The starting design was a 115-residue nanobody modelled against a mostly helical face of a Bacillaceae peptidoglycan hydrolase-like protein with a peptidoglycan-binding domain.

Target sequence: MILRHGDRGKNVEQLQEDLLTLGENLPNYGADGHFGDETEAAVRSFQSRHNLHVDGVVGPETFGQIERLLAADEELYRVQVGAFSTRENAETIEEQLKNDGYDTYIVKG

Starting nanobody: QVQLVESGGALVQPGGSLRLSCAASGFTVSDKYMRWYRQAPGKEREWVAGMSADGDYKSYEDSVKGRFTISRDDARNTVYLQMNSLKPEDTAVYYCNVFVDRRYWGQGTQVTVSS

Computed backbone of the complex, before any changes:
Amino acid sequence: MILRHGDRGKNVEQLQEDLLTLGENLPNYGADGHFGDETEAAVRSFQSRHNLHVDGVVGPETFGQIERLLAADEELYRVQVGAFSTRENAETIEEQLKNDGYDTYIVKG
Amino acid sequence: QVQLVESGGALVQPGGSLRLSCAASGFTVSDKYMRWYRQAPGKEREWVAGMSADGDYKSYEDSVKGRFTISRDDARNTVYLQMNSLKPEDTAVYYCNVFVDRRYWGQGTQVTVSS
């Protein structure tokens, strides 16, 4: 299976969920099932971070790396440290926590 | 509540076959990409097989390709792993996995391949 810019559906949504799990960013659209510019950028970032061929296309090599990394993923107890009315305020706290050595992300709810 | 329950693991001789089951509740298996993983003693957990939501795409780790088959029964909301030509290196606890609102793992089922 190959997924690329322009693809749509549940397989794209699952890819997007996997990328979010593995620390990539989909800040504008999230896991919406549409392989657009945002998803391609996340794929290229993933490929670069893992020394894969950087082409923005999810083929067997990229899927294999995703599957390998998901195998090491463990159940986590998550702590929400705040809820803010502006993204800027949330990003300020996120930066503090990252500087203190925590992995963090922001959820718009 | 999302729950995954694996079953079907057993002690089997090399060359034998087993079918594992992953009974799911709290979501519909045909809506999700379903995956099997395994973990041998003292080793990292590794991916084994996956199946797309529409069922059109199935993928396998190279060492099991041609021997293992992922499938599902939508009426029973259950995913299967048919394992043929089993080898001692297939000895592991086998887990199924899904992402719904977060990633969920089952408790696992032990497969032991030994003469």

All structures and binding outcomes here were computed, and none was measured. Numbering runs sequentially along each chain, not by an antibody scheme.

The binder's Arg35 formed salt bridges with target Asp18 and Glu67, its Arg103 with Asp18, and its Asp31 with Lys10. Binder Tyr33, Ala53, Tyr57 and Phe99 rested against target Gln14, Lys10, Met1 and Glu17, respectively. The framework also took part, with Tyr37, Arg45 and Trp47 meeting the target's Glu67 to Ala71 stretch.

## Candidate 1: p.Lys32Tyr and p.Asp101Asn

Together, p.Lys32Tyr and p.Asp101Asn reduced predicted binding. Lys32 in CDR1 had only grazed target Gln14 and Glu17, and Asp101 in CDR3 had no consistent partner. The variant could not be placed reliably, and those sparse contacts did not explain why.

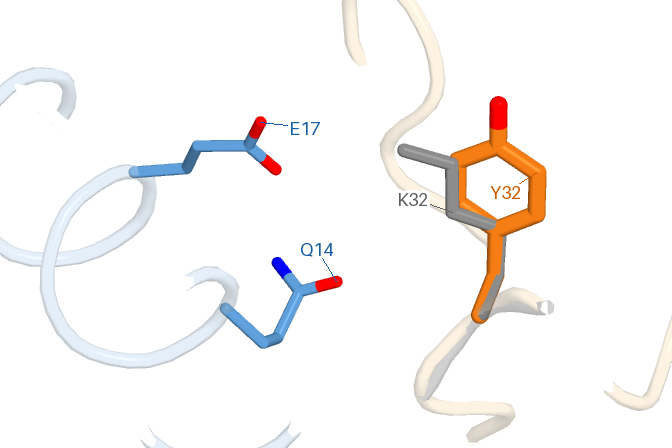
Close-up of p.Lys32Tyr with target Gln14 and Glu17, showing the old side chain in gray, the new in orange and the target's residues in blue. Dashes in these pictures mark polar contacts in a single prediction; only those that persist from model to model count as bonds in the text.

## Candidate 2: p.Phe99Leu

The CDR3 replacement p.Phe99Leu was predicted to impair binding. The phenyl ring had lain against target Glu17, and with leucine no convincing binding mode emerged. The branched aliphatic side chain may have been a poor substitute for that flat surface.

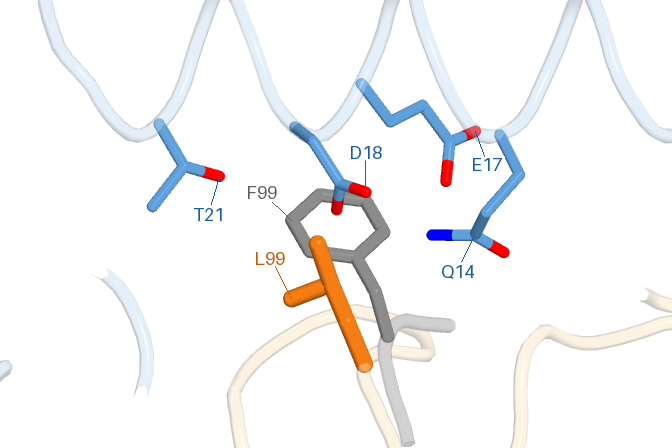
The p.Phe99Leu site beside target Gln14, Glu17, Asp18 and Thr21.

## Candidate 3: p.Arg103Ile

Computed binding went down with p.Arg103Ile. This CDR3 arginine had paired with target Asp18, hydrogen-bonded to Thr21 and leaned on Leu70. Isoleucine's side chain cannot make the polar interactions, which may be why the binder's placement became uncertain.

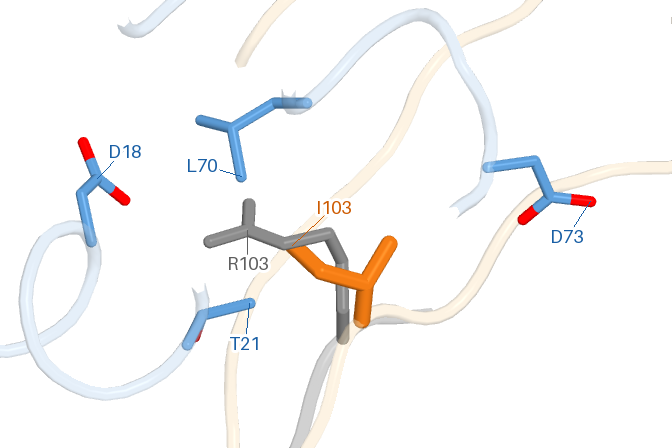
Target Asp18, Thr21, Leu70 and Asp73 around p.Arg103Ile.

## Candidate 4: p.Arg103Asn

The predicted effect of p.Arg103Asn was negative, so the starting design remained the running best. Again there was no dependable model of the complex. Asparagine is polar but short and neutral, suggesting that polarity alone could not replace arginine's link to target Asp18 in this background.

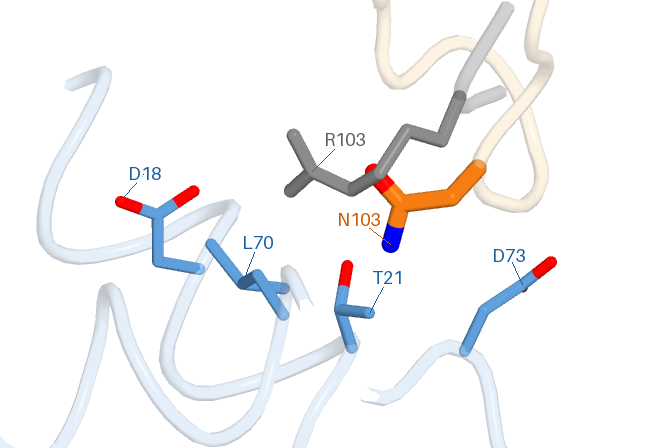
The replacement p.Arg103Asn with target Asp18, Thr21, Leu70 and Asp73.

## Candidate 5: p.Tyr33Trp

With p.Tyr33Trp in CDR1, predicted binding was greatly improved, and this became the running best. Tyrosine had packed only against target Gln14. Tryptophan also reached Met1, Asn11 and Phe63, hydrogen-bonded to Glu67, and bonded to Gln14 through its backbone. The larger indole probably spanned this part of the helical face more fully. Nearby, binder Asp31 and Lys32 gained packing, and Tyr37 gained a hydrogen bond to the backbone of target Glu67, while Trp47 lost its bond to that residue.

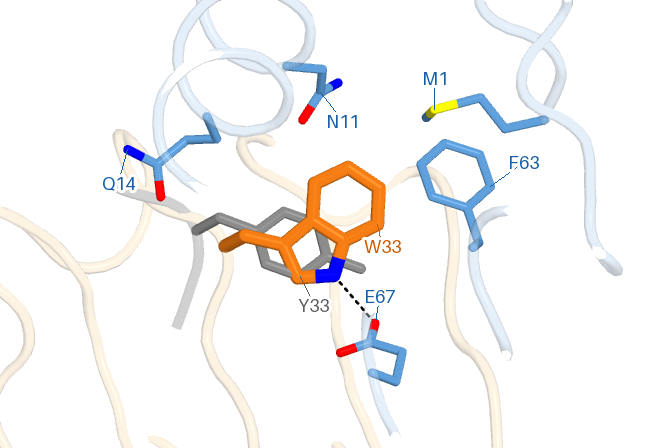
The p.Tyr33Trp site among target Met1, Asn11, Gln14, Phe63 and Glu67.

## Candidate 6: p.Phe99Thr and p.Arg103Asn

Combining p.Phe99Thr with p.Arg103Asn was predicted to be advantageous, and both were carried forward alongside Trp33. Thr99 kept the contact with target Glu17, added packing against Asp18 and Thr21, and hydrogen-bonded to Asp18 and, through its backbone, to Gln14. Position 103 gave up its salt bridges, by then with both Asp18 and Asp73 of the target, for hydrogen bonds to Asp73 and the Leu70 backbone. Binder Trp33 also reached target Leu3 and Leu15 and bonded to Asn11.

Asn103 had been unfavorable in the starting design. Threonine may have made it acceptable by taking over at target Asp18, although Trp33 had also arrived since then, and this pair did not separate the contributions.

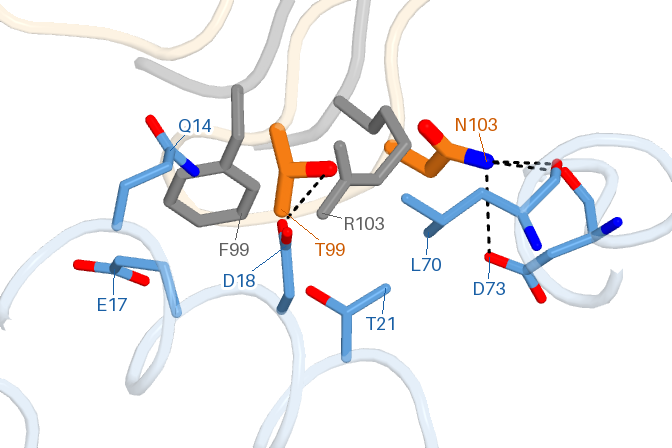
Both p.Phe99Thr and p.Arg103Asn, with target Gln14, Glu17, Asp18, Thr21, Leu70 and Asp73.

## Candidate 7: p.Asn103Lys

Predicted binding fell with p.Asn103Lys. Lysine touched target Thr21, Leu70 and Glu75 and bonded to the backbone of Leu70, Ala72 and Glu74, but the hydrogen bond to Asp73 disappeared. Binder Trp33 also lost target Leu3 and Leu15, and binder Ser52 lost Met1. The local gains may have come at the expense of the fit elsewhere.

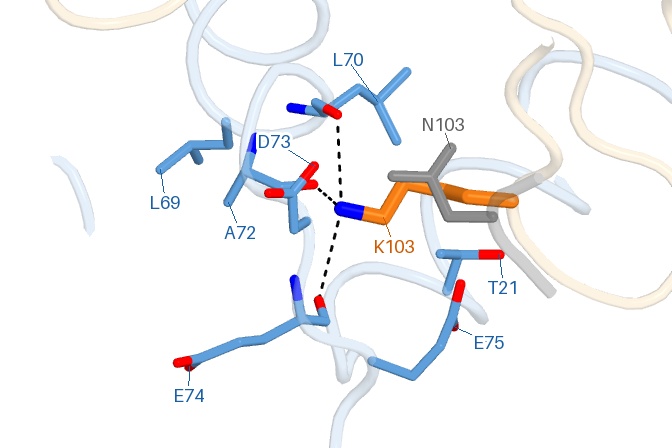
The p.Asn103Lys site near target Thr21, Leu70 and Ala72 to Glu75.

## Candidate 8: p.Trp33Tyr

The reversion p.Trp33Tyr was predicted to be damaging. Tyrosine kept target Met1 and Gln14 but let go of Leu3, Asn11, Leu15 and Phe63. Binder Trp47 regained its hydrogen bond to target Glu67, apparently too little to make up for the indole's broad coverage.

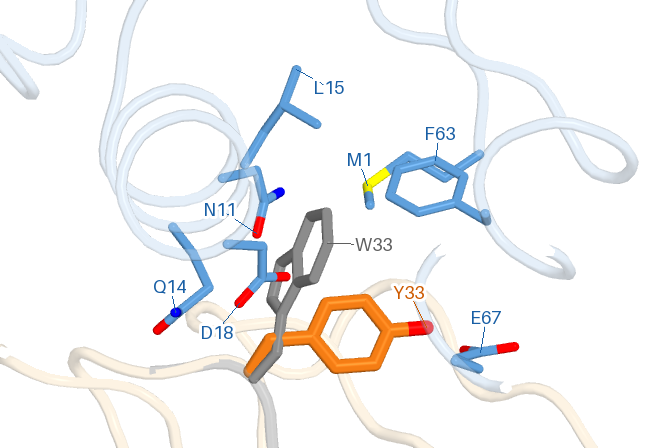
Target Met1, Asn11, Gln14, Leu15 and Phe63 around p.Trp33Tyr.

## Candidate 9: p.Asp31Asn

Predicted binding was essentially unchanged by p.Asp31Asn, which was not kept. The salt bridge to target Lys10 became a hydrogen bond. New backbone bonds from binder Ser30 and Asp54 to target Lys10 and Asn11, respectively, may have offset the lost charge and some lost contacts of binder Trp33.

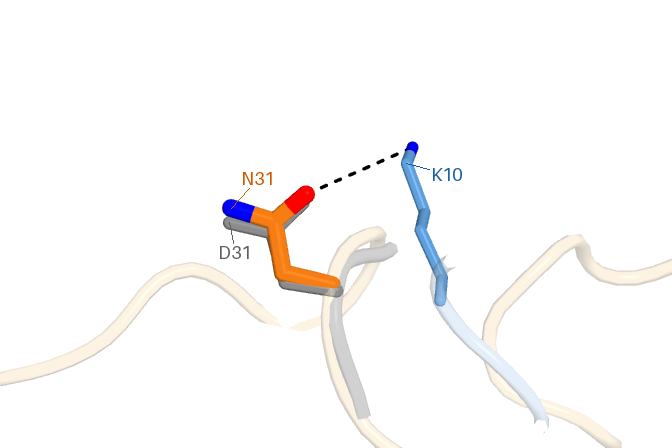
The replacement p.Asp31Asn beside target Lys10.

## Candidate 10: p.Asp101Gly and p.Asn103Ala

Computed binding dropped sharply when p.Asp101Gly was paired with p.Asn103Ala. Gly101 gained a backbone hydrogen bond to target Glu17, but Ala103 merely brushed Thr21 and Asp73, without asparagine's hydrogen bonds. Binder Thr99 and Ser52 lost packing too. The missing amide, a more flexible CDR3, or both could have been responsible.

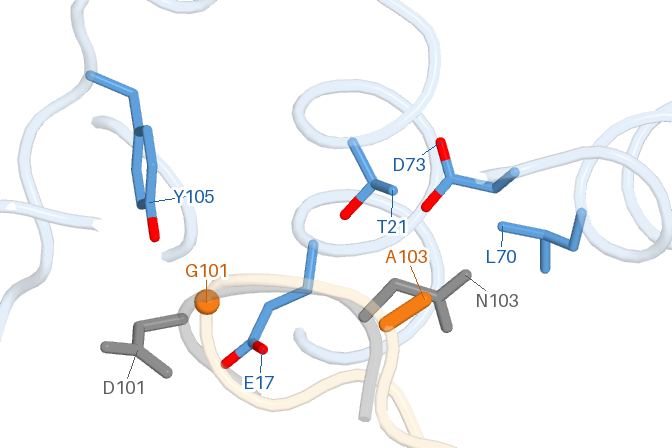
The p.Asp101Gly and p.Asn103Ala sites with target Glu17, Thr21, Leu70 and Asp73.

## Candidate 11: p.Ser52Leu

In CDR2, p.Ser52Leu was predicted to be tolerated, with no clear gain, so serine stayed. Either side chain sat against target Met1. Binder Trp33 traded target Met1 for Asp18, and binder Trp47 bonded to Glu67, which looked like a reshuffle with little net benefit.

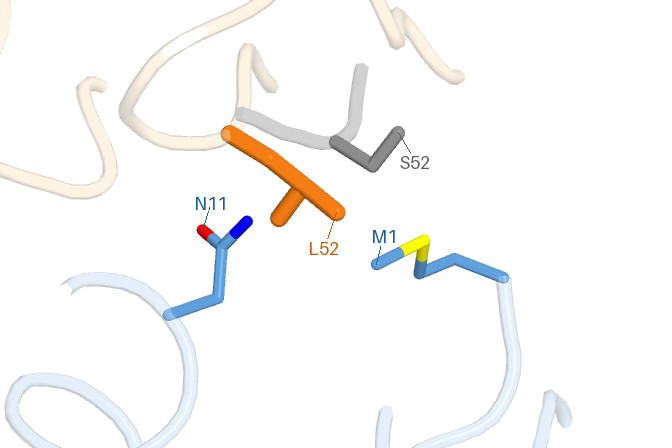
Target Met1 and Asn11 next to p.Ser52Leu.

## Candidate 12: p.Ser52Lys

Computed binding went up with p.Ser52Lys, making it the running best. Lysine kept target Met1 and extended to Phe63. It formed no salt bridge, so its long, flexible chain may have helped by reaching where serine and leucine had not. Elsewhere, binder Asp54 paired with target Lys10, Arg45 settled against target Ala71, and Trp33 again exchanged Met1 for Asp18.

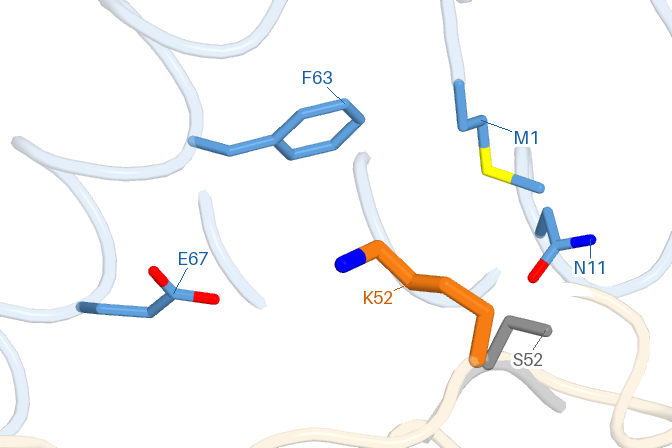
The p.Ser52Lys site with target Met1, Asn11, Phe63 and Glu67.

## Candidate 13: p.Thr99Phe

Restoring phenylalanine through p.Thr99Phe had a strongly negative predicted effect. Threonine had hydrogen-bonded to target Gln14 and Asp18, whereas the variant had no trustworthy placement. This isolated Thr99 as important in this background, plausibly because its small polar side chain served Asp18 once binder Arg103 was gone.

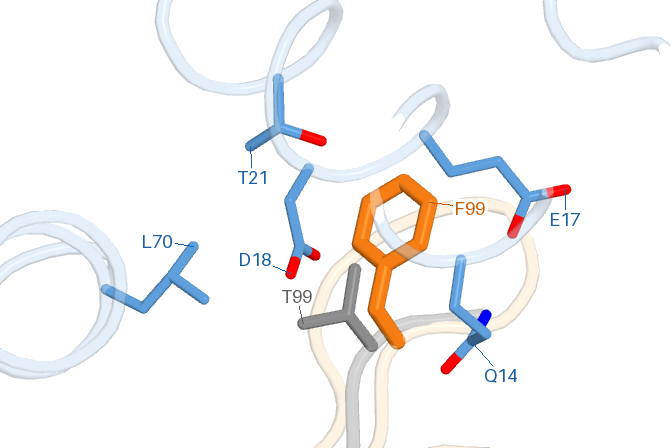
The replacement p.Thr99Phe among target Gln14, Glu17, Asp18, Thr21 and Leu70.

## Candidate 14: p.Arg35Pro and p.Tyr57Gln

The pair p.Arg35Pro and p.Tyr57Gln was predicted to impair binding severely. Arg35 had bridged target Asp18 and Glu67, and Tyr57 had covered Met1, but the new contacts could not be assigned with confidence. Proline removes the charge and can distort a beta strand, making it a reasonable suspect, though neither replacement was tried alone.

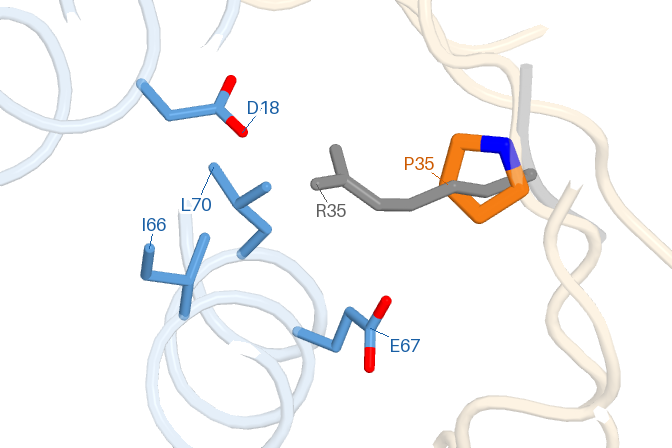
The p.Arg35Pro variant laid onto the earlier design's pose, with target Asp18, Ile66, Glu67 and Leu70.

## Candidate 15: p.Ala53Gly

Predicted binding was reduced by p.Ala53Gly in CDR2. The backbone hydrogen bond to target Asn11 survived, but target Lys10 lost both the alanine's packing and its salt bridge with binder Asp54. A new bridge from binder Lys52 to target Glu67 apparently did not compensate. The methyl group may have helped hold Lys10 in place.

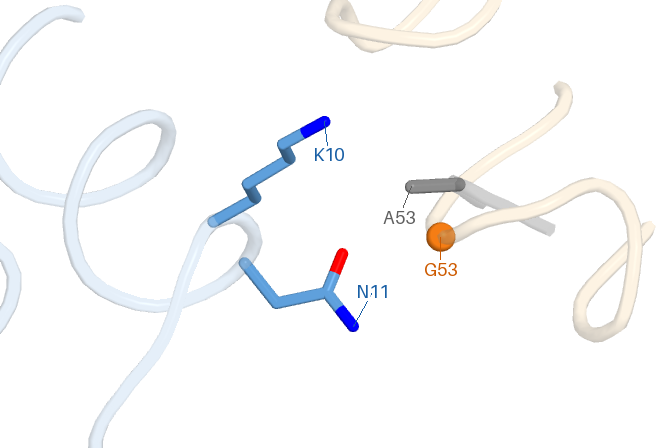
Target Lys10 and Asn11 beside p.Ala53Gly.

## Candidate 16: p.Val100Arg

The replacement p.Val100Arg left computed binding about level and was not retained. Both side chains only skimmed target Glu17, so the added positive charge seemed poorly placed to use that nearby acid.

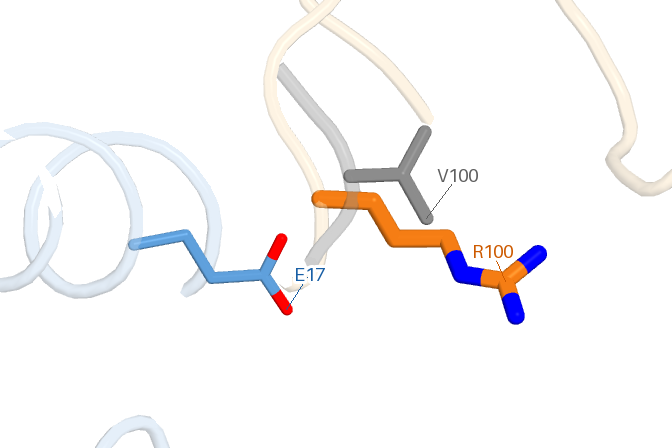
The p.Val100Arg site near target Glu17.

## Candidate 17: p.Asp31Asn

Tried again with Lys52 present, p.Asp31Asn was predicted to be tolerated, and the running best stayed as it was. Asparagine still lay against target Lys10, with a hydrogen bond replacing the salt bridge, while binder Arg45 lost its packing against target Ala71. As before, a neutral polar partner seemed sufficient.

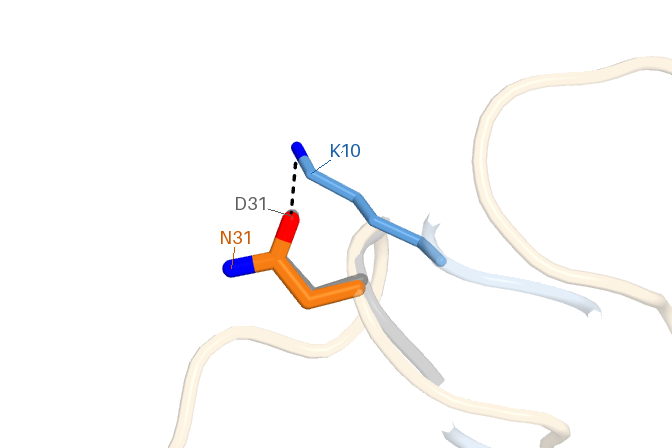
Target Lys10 with p.Asp31Asn.

## What the predictions favored

The best design overall was candidate 12, carrying p.Tyr33Trp, p.Ser52Lys, p.Phe99Thr and p.Arg103Asn. Its predicted binding was far better than the starting design's, and its interface was modelled with confidence.

Final nanobody: QVQLVESGGALVQPGGSLRLSCAASGFTVSDKWMRWYRQAPGKEREWVAGMKADGDYKSYEDSVKGRFTISRDDARNTVYLQMNSLKPEDTAVYYCNVTVDRNYWGQGTQVTVSS

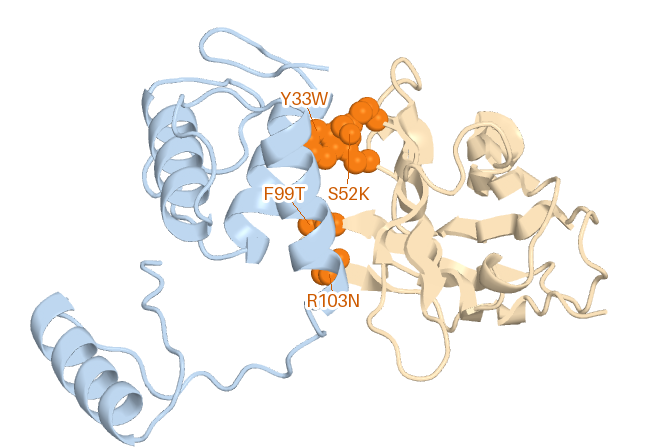
The whole final complex, with the target in pale blue, the binder in pale orange and side chains that differ from the start as orange spheres.

The predictions favored a large aromatic at binder position 33, where tryptophan covered target Leu3, Asn11, Gln14, Leu15, Asp18 and Phe63, and a long side chain at 52, where lysine reached Met1 and Phe63. In CDR3 they favored compact hydrogen-bonding residues in combination, with Thr99 facing target Asp18 and Asn103 facing Asp73 and the Leu70 backbone. Binder Arg35 bridged target Asp18 and Glu67, while binder Asp31, Ala53 and Asp54 surrounded Lys10. Framework Tyr37, Arg45, Trp47 and Trp105 lined the target's Glu67 to Asp73 stretch.

There was room for asparagine at binder position 31 and arginine at 100. The predictions argued against shrinking Trp33 or Ala53, putting phenylalanine at 99 alongside Asn103, or lengthening Asn103 to lysine despite the nearby target acids. Proline at 35 and alanine at 103 also looked worth avoiding, although each was seen only with a second replacement.